Designing an antibody Fv against a YolD-like protein

The target, a YolD-like family protein from Shouchella: GELDDDRWWKIGEIIMDALNHTLVVRLTYWQDGYYIDKDCHIYKVDELNKRIRIEYGPSDDSKREWIDTRVIYDVQLV

The starting Fv: VH: QVQLQQSGAELVRAGSSVKMSCKASGYSFKFNQMNWVKQRPGQGLEWIGYIRTYNGITSYNEKFKGKTTLTVDRSSSTAYMQLRSLTSEDAAVYFCARVNRPKNHLFVFVMDSWGQGTTLTVSS VL: DIQMTQTTSSLSASLGDRVTISCRASQDIDNNLNWYQQKPDGTVKLLIYYASSLESGVPSRFSGSGSGTDYSLTISNLEHEDIATYFCQQSFGVLWTFGGGTKLEIK

A model of the two together, with the target as the first chain:
């Protein structure tokens, strides 16, 4: 895979914690030639399509987008 | 081979506490969660909660909060469950079970290895 | 909370039979459904995960199916070693829950 087993295992655990307990994470993922960091909530996980739905931005202008799990480099609880 | 060896049967007085153990072998203990499950005589299975072994974070079924404390000792690869203020309702078999993720699944969780169970009897 | 219902609490069948055990979730659980076998001596084993995936070392006569709220475990060519209680379990929600179990007896 793109990440070693330890990092991939950690990514899965933290994403599920954040989903289940409505926690903010710092998500690092590859997009359009560079790594992006976003502080976000995990809104939904989609195992079948290998993606997560994140929600980020100010409370009065929040945005949601799908992130392919295969481009995720790191996730940390904020 | 993955093995979860639980401590022996307990006979404990109502109102007191008990701490039972689950010793893991055959895998890297720190990368999994340890679940605990209750089964009263002749009844089904009830999920108590888990402890994540690498950082000690716990999550409890609300029914067992205040009753149950989960801990781990990474140096001995052992998970512990303490039950307090015992009543007849606590008499049961208690299982530990390793939570794992099947290959190629990031968000699928299974209890793929179970201990043999610890029988708790509560005396008045 | 997500409630898991196994409407058949006990089931009697003959050696060589095909049996199907049903499990219904109170909401869509997106195939996050596992099946466990508990032998009469109390030992518990994982059989099926993610609705239909067979755990390593489990005989191919066991199979799982279903989606959404309705799931099934099928045991083909029933053997004496299949005498057990079978539990479904959902891992979709924060609170993991089991069905009430289906006890299989061989007549």
């Amino acid at each position: 895979g793109e990440l070693d087993d330890d990092r991939w295992w950690k990514i899965g655990e933290i994403i599920m914690d954040a989903l289940n307990h409505t926690l903010v994470v710092r998500l690092t993922y590859w997009q359009d030639g560079y790594y992006i960091d976003k502080d976000c909530h995990i809104y939904k996980v989609d195992e079948l399509n290998k993606r997560i739905r994140i929600e980020y931005g100010p409370s009065d202008d929040s945005k949601r987008e799908w992130i392919d799990t295969r481009v995720i480099y790191d996730v940390q609880l904020v | 081979q993955v093995q979860l060896q639980q401590s022996g049967a307990e006979l404990v007085r109502a109102g007191s506490s008990v701490k039972m153990s689950c010793k893991a072998s055959g895998y890297s203990f720190k990368f999994n969660q340890m679940n605990w499950v209750k089964q009263r005589p002749g009844q089904g299975l009830e999920w108590i909660g888990y402890i994540r072994t690498y950082n000690g974070i716990t999550s409890y079924n609300e029914k067992f909060k205040g009753k149950t404390t989960l801990t781990v000792d990474r140096s001995s690869s052992t998970a512990y469950m303490q039950l307090r203020s015992l009543t007849s309702e606590d008499a049961a078999v208690y299982f530990c079970a390793r939570v794992n993720r099947p290959k190629n699944h990031l968000f699928v969780f299974v209890m793929d290895s179970w201990g043999q169970g610890t029988t708790l009897t509560v005396s008045s | 909370d997500i409630q898991m219902t196994q409407t058949t609490s006990s089931l009697s069948a003959s050696l060589g039979d095909r049996v199907t055990i049903s499990c219904r979730a109170s909401q869509d659980i997106d195939n996050n459904l596992n099946w466990y076998q508990q032998k009469p001596d109390g030992t518990v084993k994982l059989l099926i995960y993610y609705a239909s995936s067979l755990e390593s070392g489990v005989p191919s006569r066991f199979s799982g199916s279903g989606s959404g709220t309705d799931y099934s475990l099928t045991i083909s060519n029933l053997e004496h070693e299949d005498i057990a209680t079978y539990f479904c379990q959902q891992s979709f929600g924060v609170l993991w829950t089991f069905g009430g179990g289906t006890k299989l007896e061989i007549k």

The site runs along a helical stretch from D6 to H21 and takes in nearby V45, E47, K50, I52 and T69. Antibody residues are marked VH or VL and numbered sequentially along each chain; unmarked residues are the target's. Each mutant is compared with the reference, the best design so far. All structures and outcomes are computed, not measured.

Are VH R101->L, VH H105->R and VL V94->E likely to strengthen binding? The arginine lies against W9 and hydrogen-bonds to its backbone, the histidine bonds to E47, and the valine touches N20. No, they probably weaken it greatly. No reliable pose emerges, so the cause is unclear.

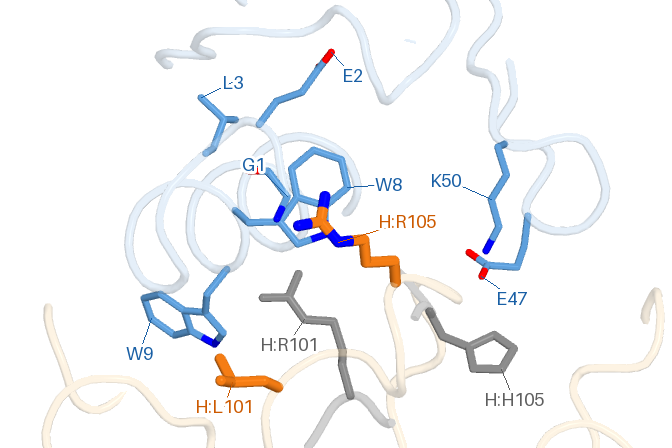
VH R101->L and VH H105->R are overlaid on the earlier pose near W8, W9 and E47, with old side chains gray, new ones orange and target residues blue. Throughout, dashed lines are the polar contacts of just the one model drawn; the discussion ignores those that don't recur across predictions.

VH F31->L, VH L106->Y and VH F107->V: keep or toss? VH F31 touches D6 and W9, VH L106 meets W8, G12 and T69, and VH F107 nestles among I15, M16, V45 and I52. Toss; predicted binding is far worse. The pose is uncertain, but valine may underfill that hydrophobic pocket.

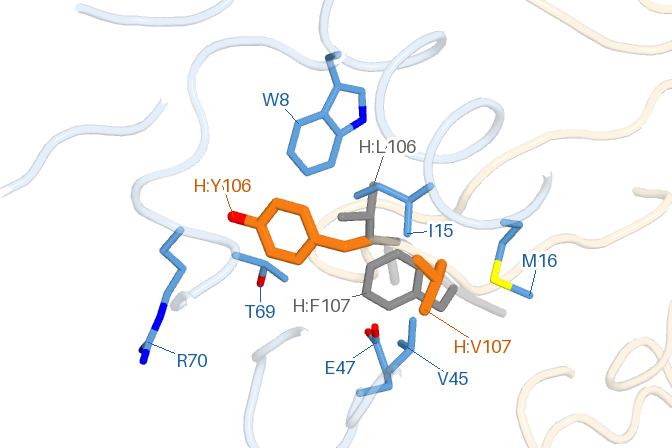
VH F107->V and VH L106->Y are shown with W8, I15, M16, V45 and T69.

Is a mutant with VH F31->K, VH Q33->S and VH H105->Y better, worse or the same? The old residues contact D6 and W9, E13, and E47, respectively. Far better, by prediction, and it becomes the reference. The lysine forms a salt bridge with D6 and still touches W9, the serine makes no lasting contact, and the tyrosine rests on E47. VH Y50 gains a hydrogen bond to D17. The new charge pairing plausibly helps, though its share cannot be separated.

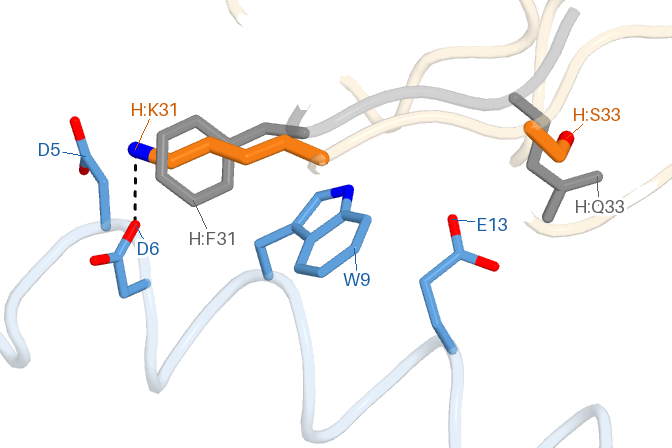
VH F31->K and VH Q33->S are shown with D6, W9 and E13.

Are VH Y50->L, VH Y54->H and VH R101->G neutral together? The first tyrosine bonds to D17, while the second and the arginine lean on W9. No, they are predicted to be very detrimental. There is no trustworthy pose, but leucine cannot bond to D17, and glycine offers W9 no side chain.

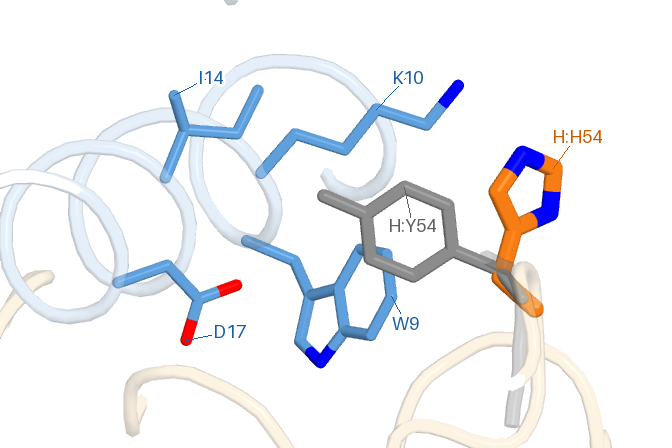
VH Y54->H is overlaid on the earlier pose beside W9, K10 and I14.

Is binding impaired by VH N32->Q, VH R101->L and VH L106->P? The asparagine grazes W9, the arginine bonds to the backbone of W8 and W9, and the leucine's backbone bonds to E47. Yes, severely in the prediction, which finds no settled pose. Proline lacks a backbone NH and could distort the CDR-H3 loop.

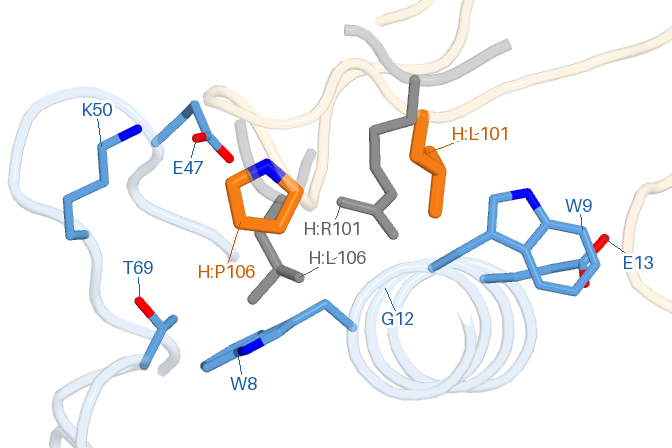
VH L106->P and VH R101->L are shown with W8, W9, G12 and E47.

What do VH G56->L, VH R101->N and VL V94->I do to the strength of the complex? The glycine has no regular contact, the arginine holds W8 and W9, and the valine meets N20. They are predicted to strengthen it, and all three pass into the reference. The leucine stays clear of the target, the isoleucine keeps N20, and the asparagine touches W9 without the arginine's hydrogen bonds. VH S33 and VH Y54 now bond to E13, so a slight reseating may explain the gain.

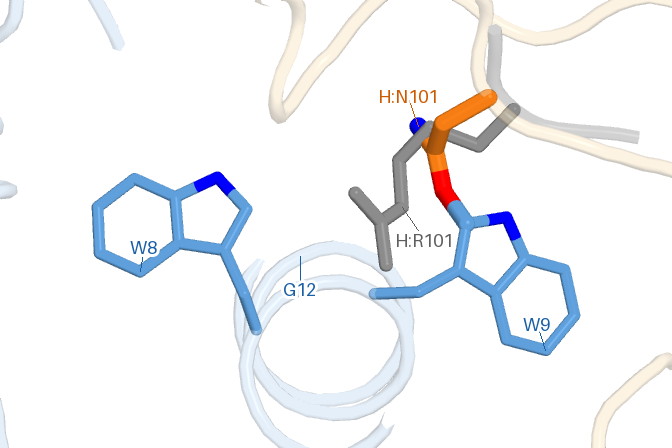
VH R101->N is shown with W8, W9 and G12.

Are VH R52->F, VH N100->S and VL Y50->N likely to strengthen binding? The arginine forms salt bridges with E13 and D17, the asparagine bonds to W9, and the tyrosine brushes E47. No, they probably weaken it sharply. The pose is unresolved, but phenylalanine would leave those acids without their positive partner.

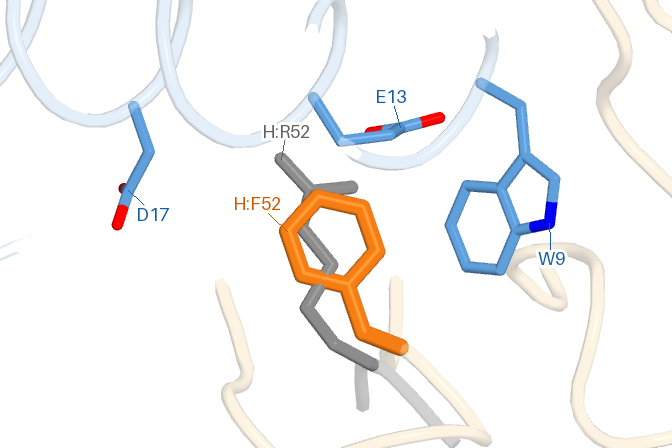
VH R52->F is shown with W9, E13 and D17.

Should VH N101->G, VH L106->I and VL I94->F be kept or tossed? The old side chains touch W9; W8, G12 and T69; and N20, respectively. Tossed; modelled binding falls steeply. With no dependable pose, no single mutation can be blamed.

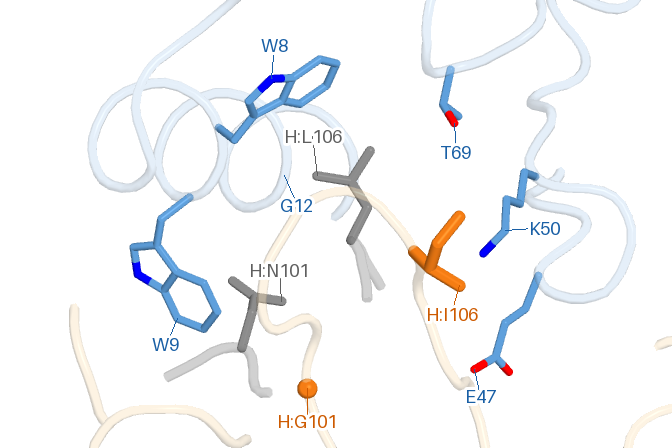
VH L106->I and VH N101->G are shown with W8, W9, G12 and T69.

How does a mutant with VH K31->H, VH N32->R and VH N101->F compare? The lysine pairs with D6, and both asparagines touch W9, the first only lightly. Predicted binding is about the same, so the reference stands. Histidine hydrogen-bonds to D6 and meets W9, arginine only skims W9, and phenylalanine lies against it. Keeping the same partners may explain the tolerance.

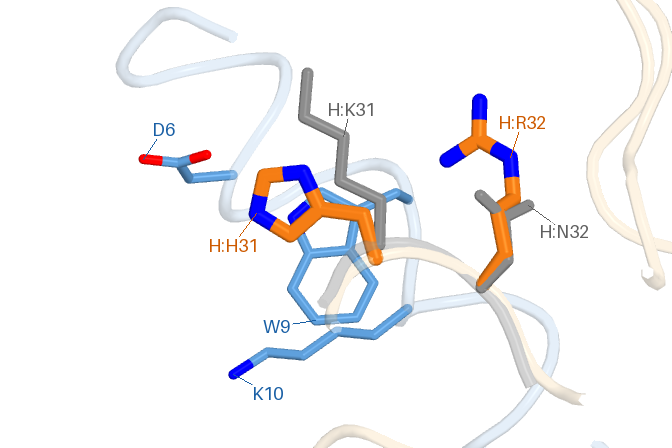
VH K31->H and VH N32->R are shown with D6, W9 and K10.

Is it neutral to combine VH Y50->E, VH Y54->W and VH F107->W? VH Y50 bonds to D17, VH Y54 bonds to E13 and covers K10 and I14, and VH F107 fills the pocket. No, it is predicted to be highly detrimental. No credible pose results; glutamate may repel D17, and tryptophan may overfill the pocket.

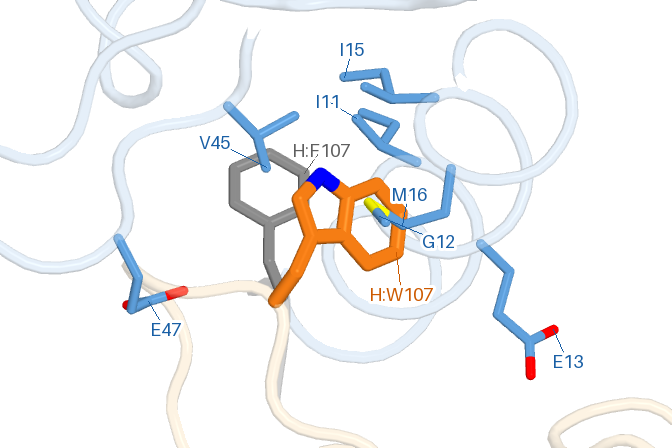
VH F107->W is overlaid on the earlier pose among I15, M16, V45 and E47.

Do VH R52->K, VH Y54->L and VH Y105->H impair binding? The arginine bridges E13 and D17, VH Y54 spans K10, E13 and I14, and VH Y105 rests on E47. Yes, heavily, as modelled. Lysine keeps both salt bridges and histidine bonds to E47, but leucine touches only W9. VH S33 and VH F109 also lose E13, suggesting a looser hold on the helix.

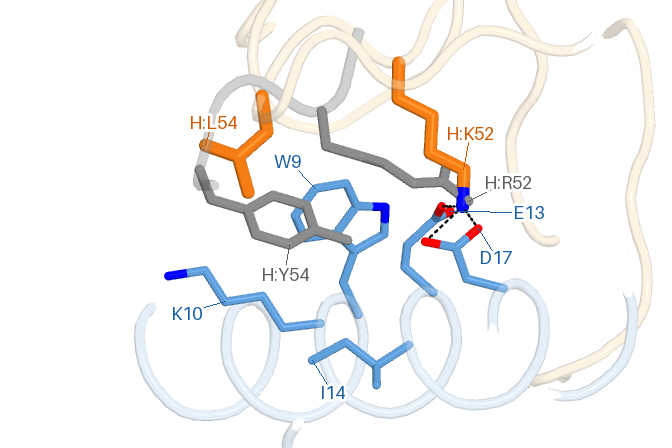
VH R52->K and VH Y54->L are shown with W9, K10, E13, I14 and D17.

What do VH R52->K, VH V108->Y and VH F109->R do to the complex? The arginine pairs with E13 and D17, the valine touches E47, and the phenylalanine covers E13 and M16. They are predicted to weaken it. Lysine retains the salt bridges, the tyrosine's backbone bonds to E47, and the new arginine pairs with E13 but abandons M16. VH S33, VH Y50 and VH Y54 lose their hydrogen bonds, which the extra charge apparently cannot offset.

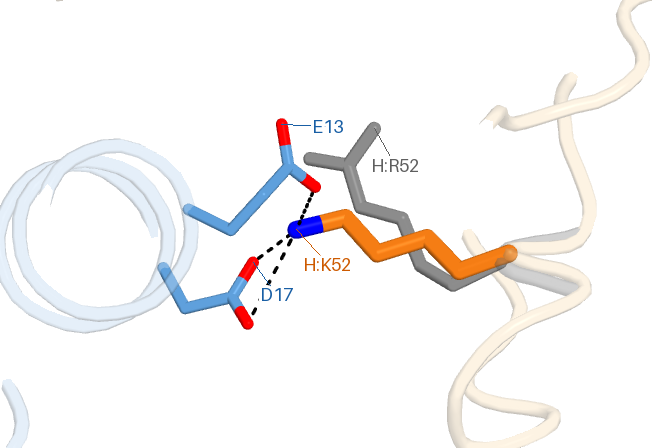
VH R52->K is shown with E13 and D17, with the old binder laid onto the new pose.

Are VH K31->I, VH Y50->H and VH F107->Y likely to strengthen binding? The old residues pair with D6, bond to D17 and occupy the pocket, respectively. No, they probably weaken it a great deal. Isoleucine touches D6 and W9 without a salt bridge, and histidine hardly reaches D17. Tyrosine picks up L19 but loses G12, I52 and T69, perhaps because its hydroxyl fits poorly among nonpolar side chains.

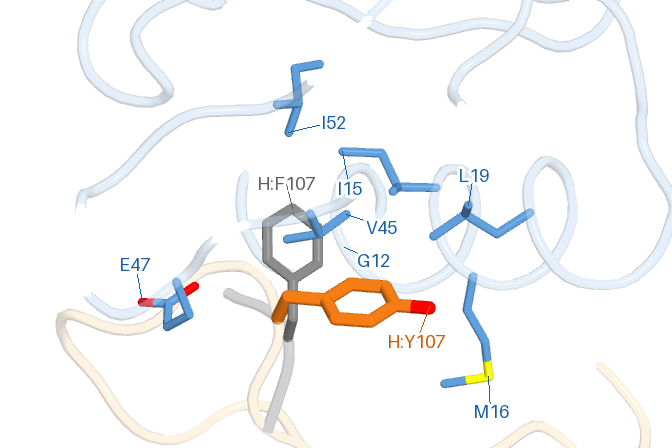
VH F107->Y is shown with I15, M16, L19, V45 and I52.

VH Y54->F, VH N101->D and VH F107->Y: keep or toss? The tyrosine bonds to E13, the asparagine meets W9, and the phenylalanine sits in the pocket. Toss; computed binding is much worse. The pose is unreliable, but the mutant removes a hydroxyl near E13, adds one in the pocket, and brings negative charge to an acidic site.

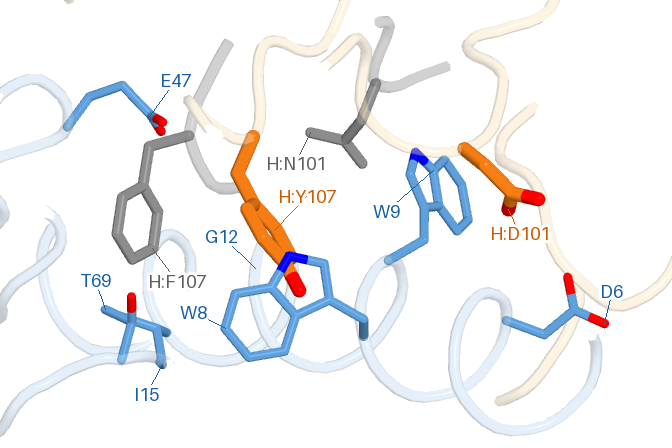
VH F107->Y and VH N101->D are overlaid on the earlier pose near D6, W9, I15 and E47.

Is a mutant with VH S33->G, VH F107->S and VL I94->L better, worse or the same? The serine bonds to E13, the phenylalanine fills the pocket, and the isoleucine touches N20. Far worse, by prediction, with no convincing pose. Serine at VH 107 would probably leave the pocket largely empty.

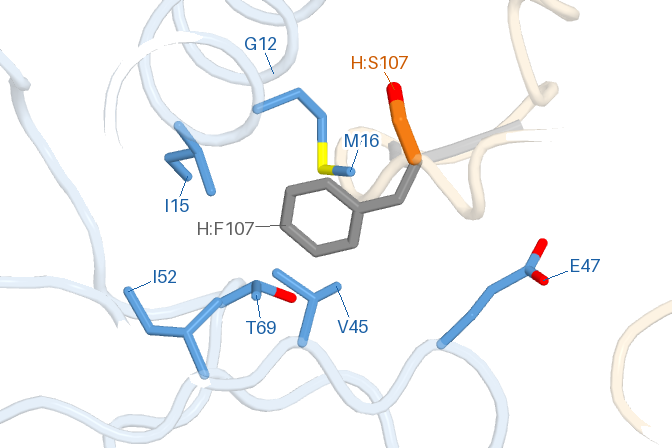
VH F107->S is shown with I15, M16, V45 and I52.

The best design carries VH F31->K, VH Q33->S, VH G56->L, VH R101->N, VH H105->Y and VL V94->I. Its predicted binding is far better than the start's, with moderate confidence in the interface.

Its sequence: VH: QVQLQQSGAELVRAGSSVKMSCKASGYSFKKNSMNWVKQRPGQGLEWIGYIRTYNLITSYNEKFKGKTTLTVDRSSSTAYMQLRSLTSEDAAVYFCARVNNPKNYLFVFVMDSWGQGTTLTVSS VL: DIQMTQTTSSLSASLGDRVTISCRASQDIDNNLNWYQQKPDGTVKLLIYYASSLESGVPSRFSGSGSGTDYSLTISNLEHEDIATYFCQQSFGILWTFGGGTKLEIK

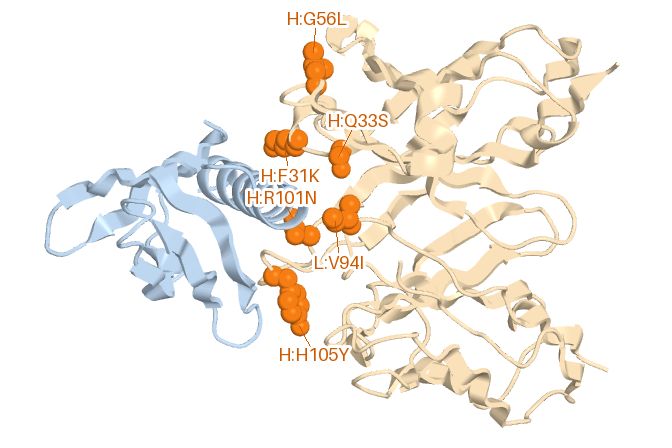
The final complex has the target in pale blue, the binder in pale orange and the changed side chains as orange spheres.

The predictions favor a hydrophobic CDR-H3 anchor: phenylalanine at VH 107 among I15, M16, V45 and I52, leucine at VH 106 by W8, and phenylalanine at VH 109 over M16, with the loop's backbone bonding to E47 and K50. Around acidic E13 and D17, they favor arginine at VH 52 and hydroxyls from VH S33, VH Y50 and VH Y54. D6 suits lysine or histidine at VH 31, and W9 accepts asparagine or phenylalanine at VH 101.

They disfavor resizing the anchor or making it polar, replacing the CDR-H2 tyrosines or arginine, and adding acids near this site. Because mutations always came in groups, each of these preferences remains an inference.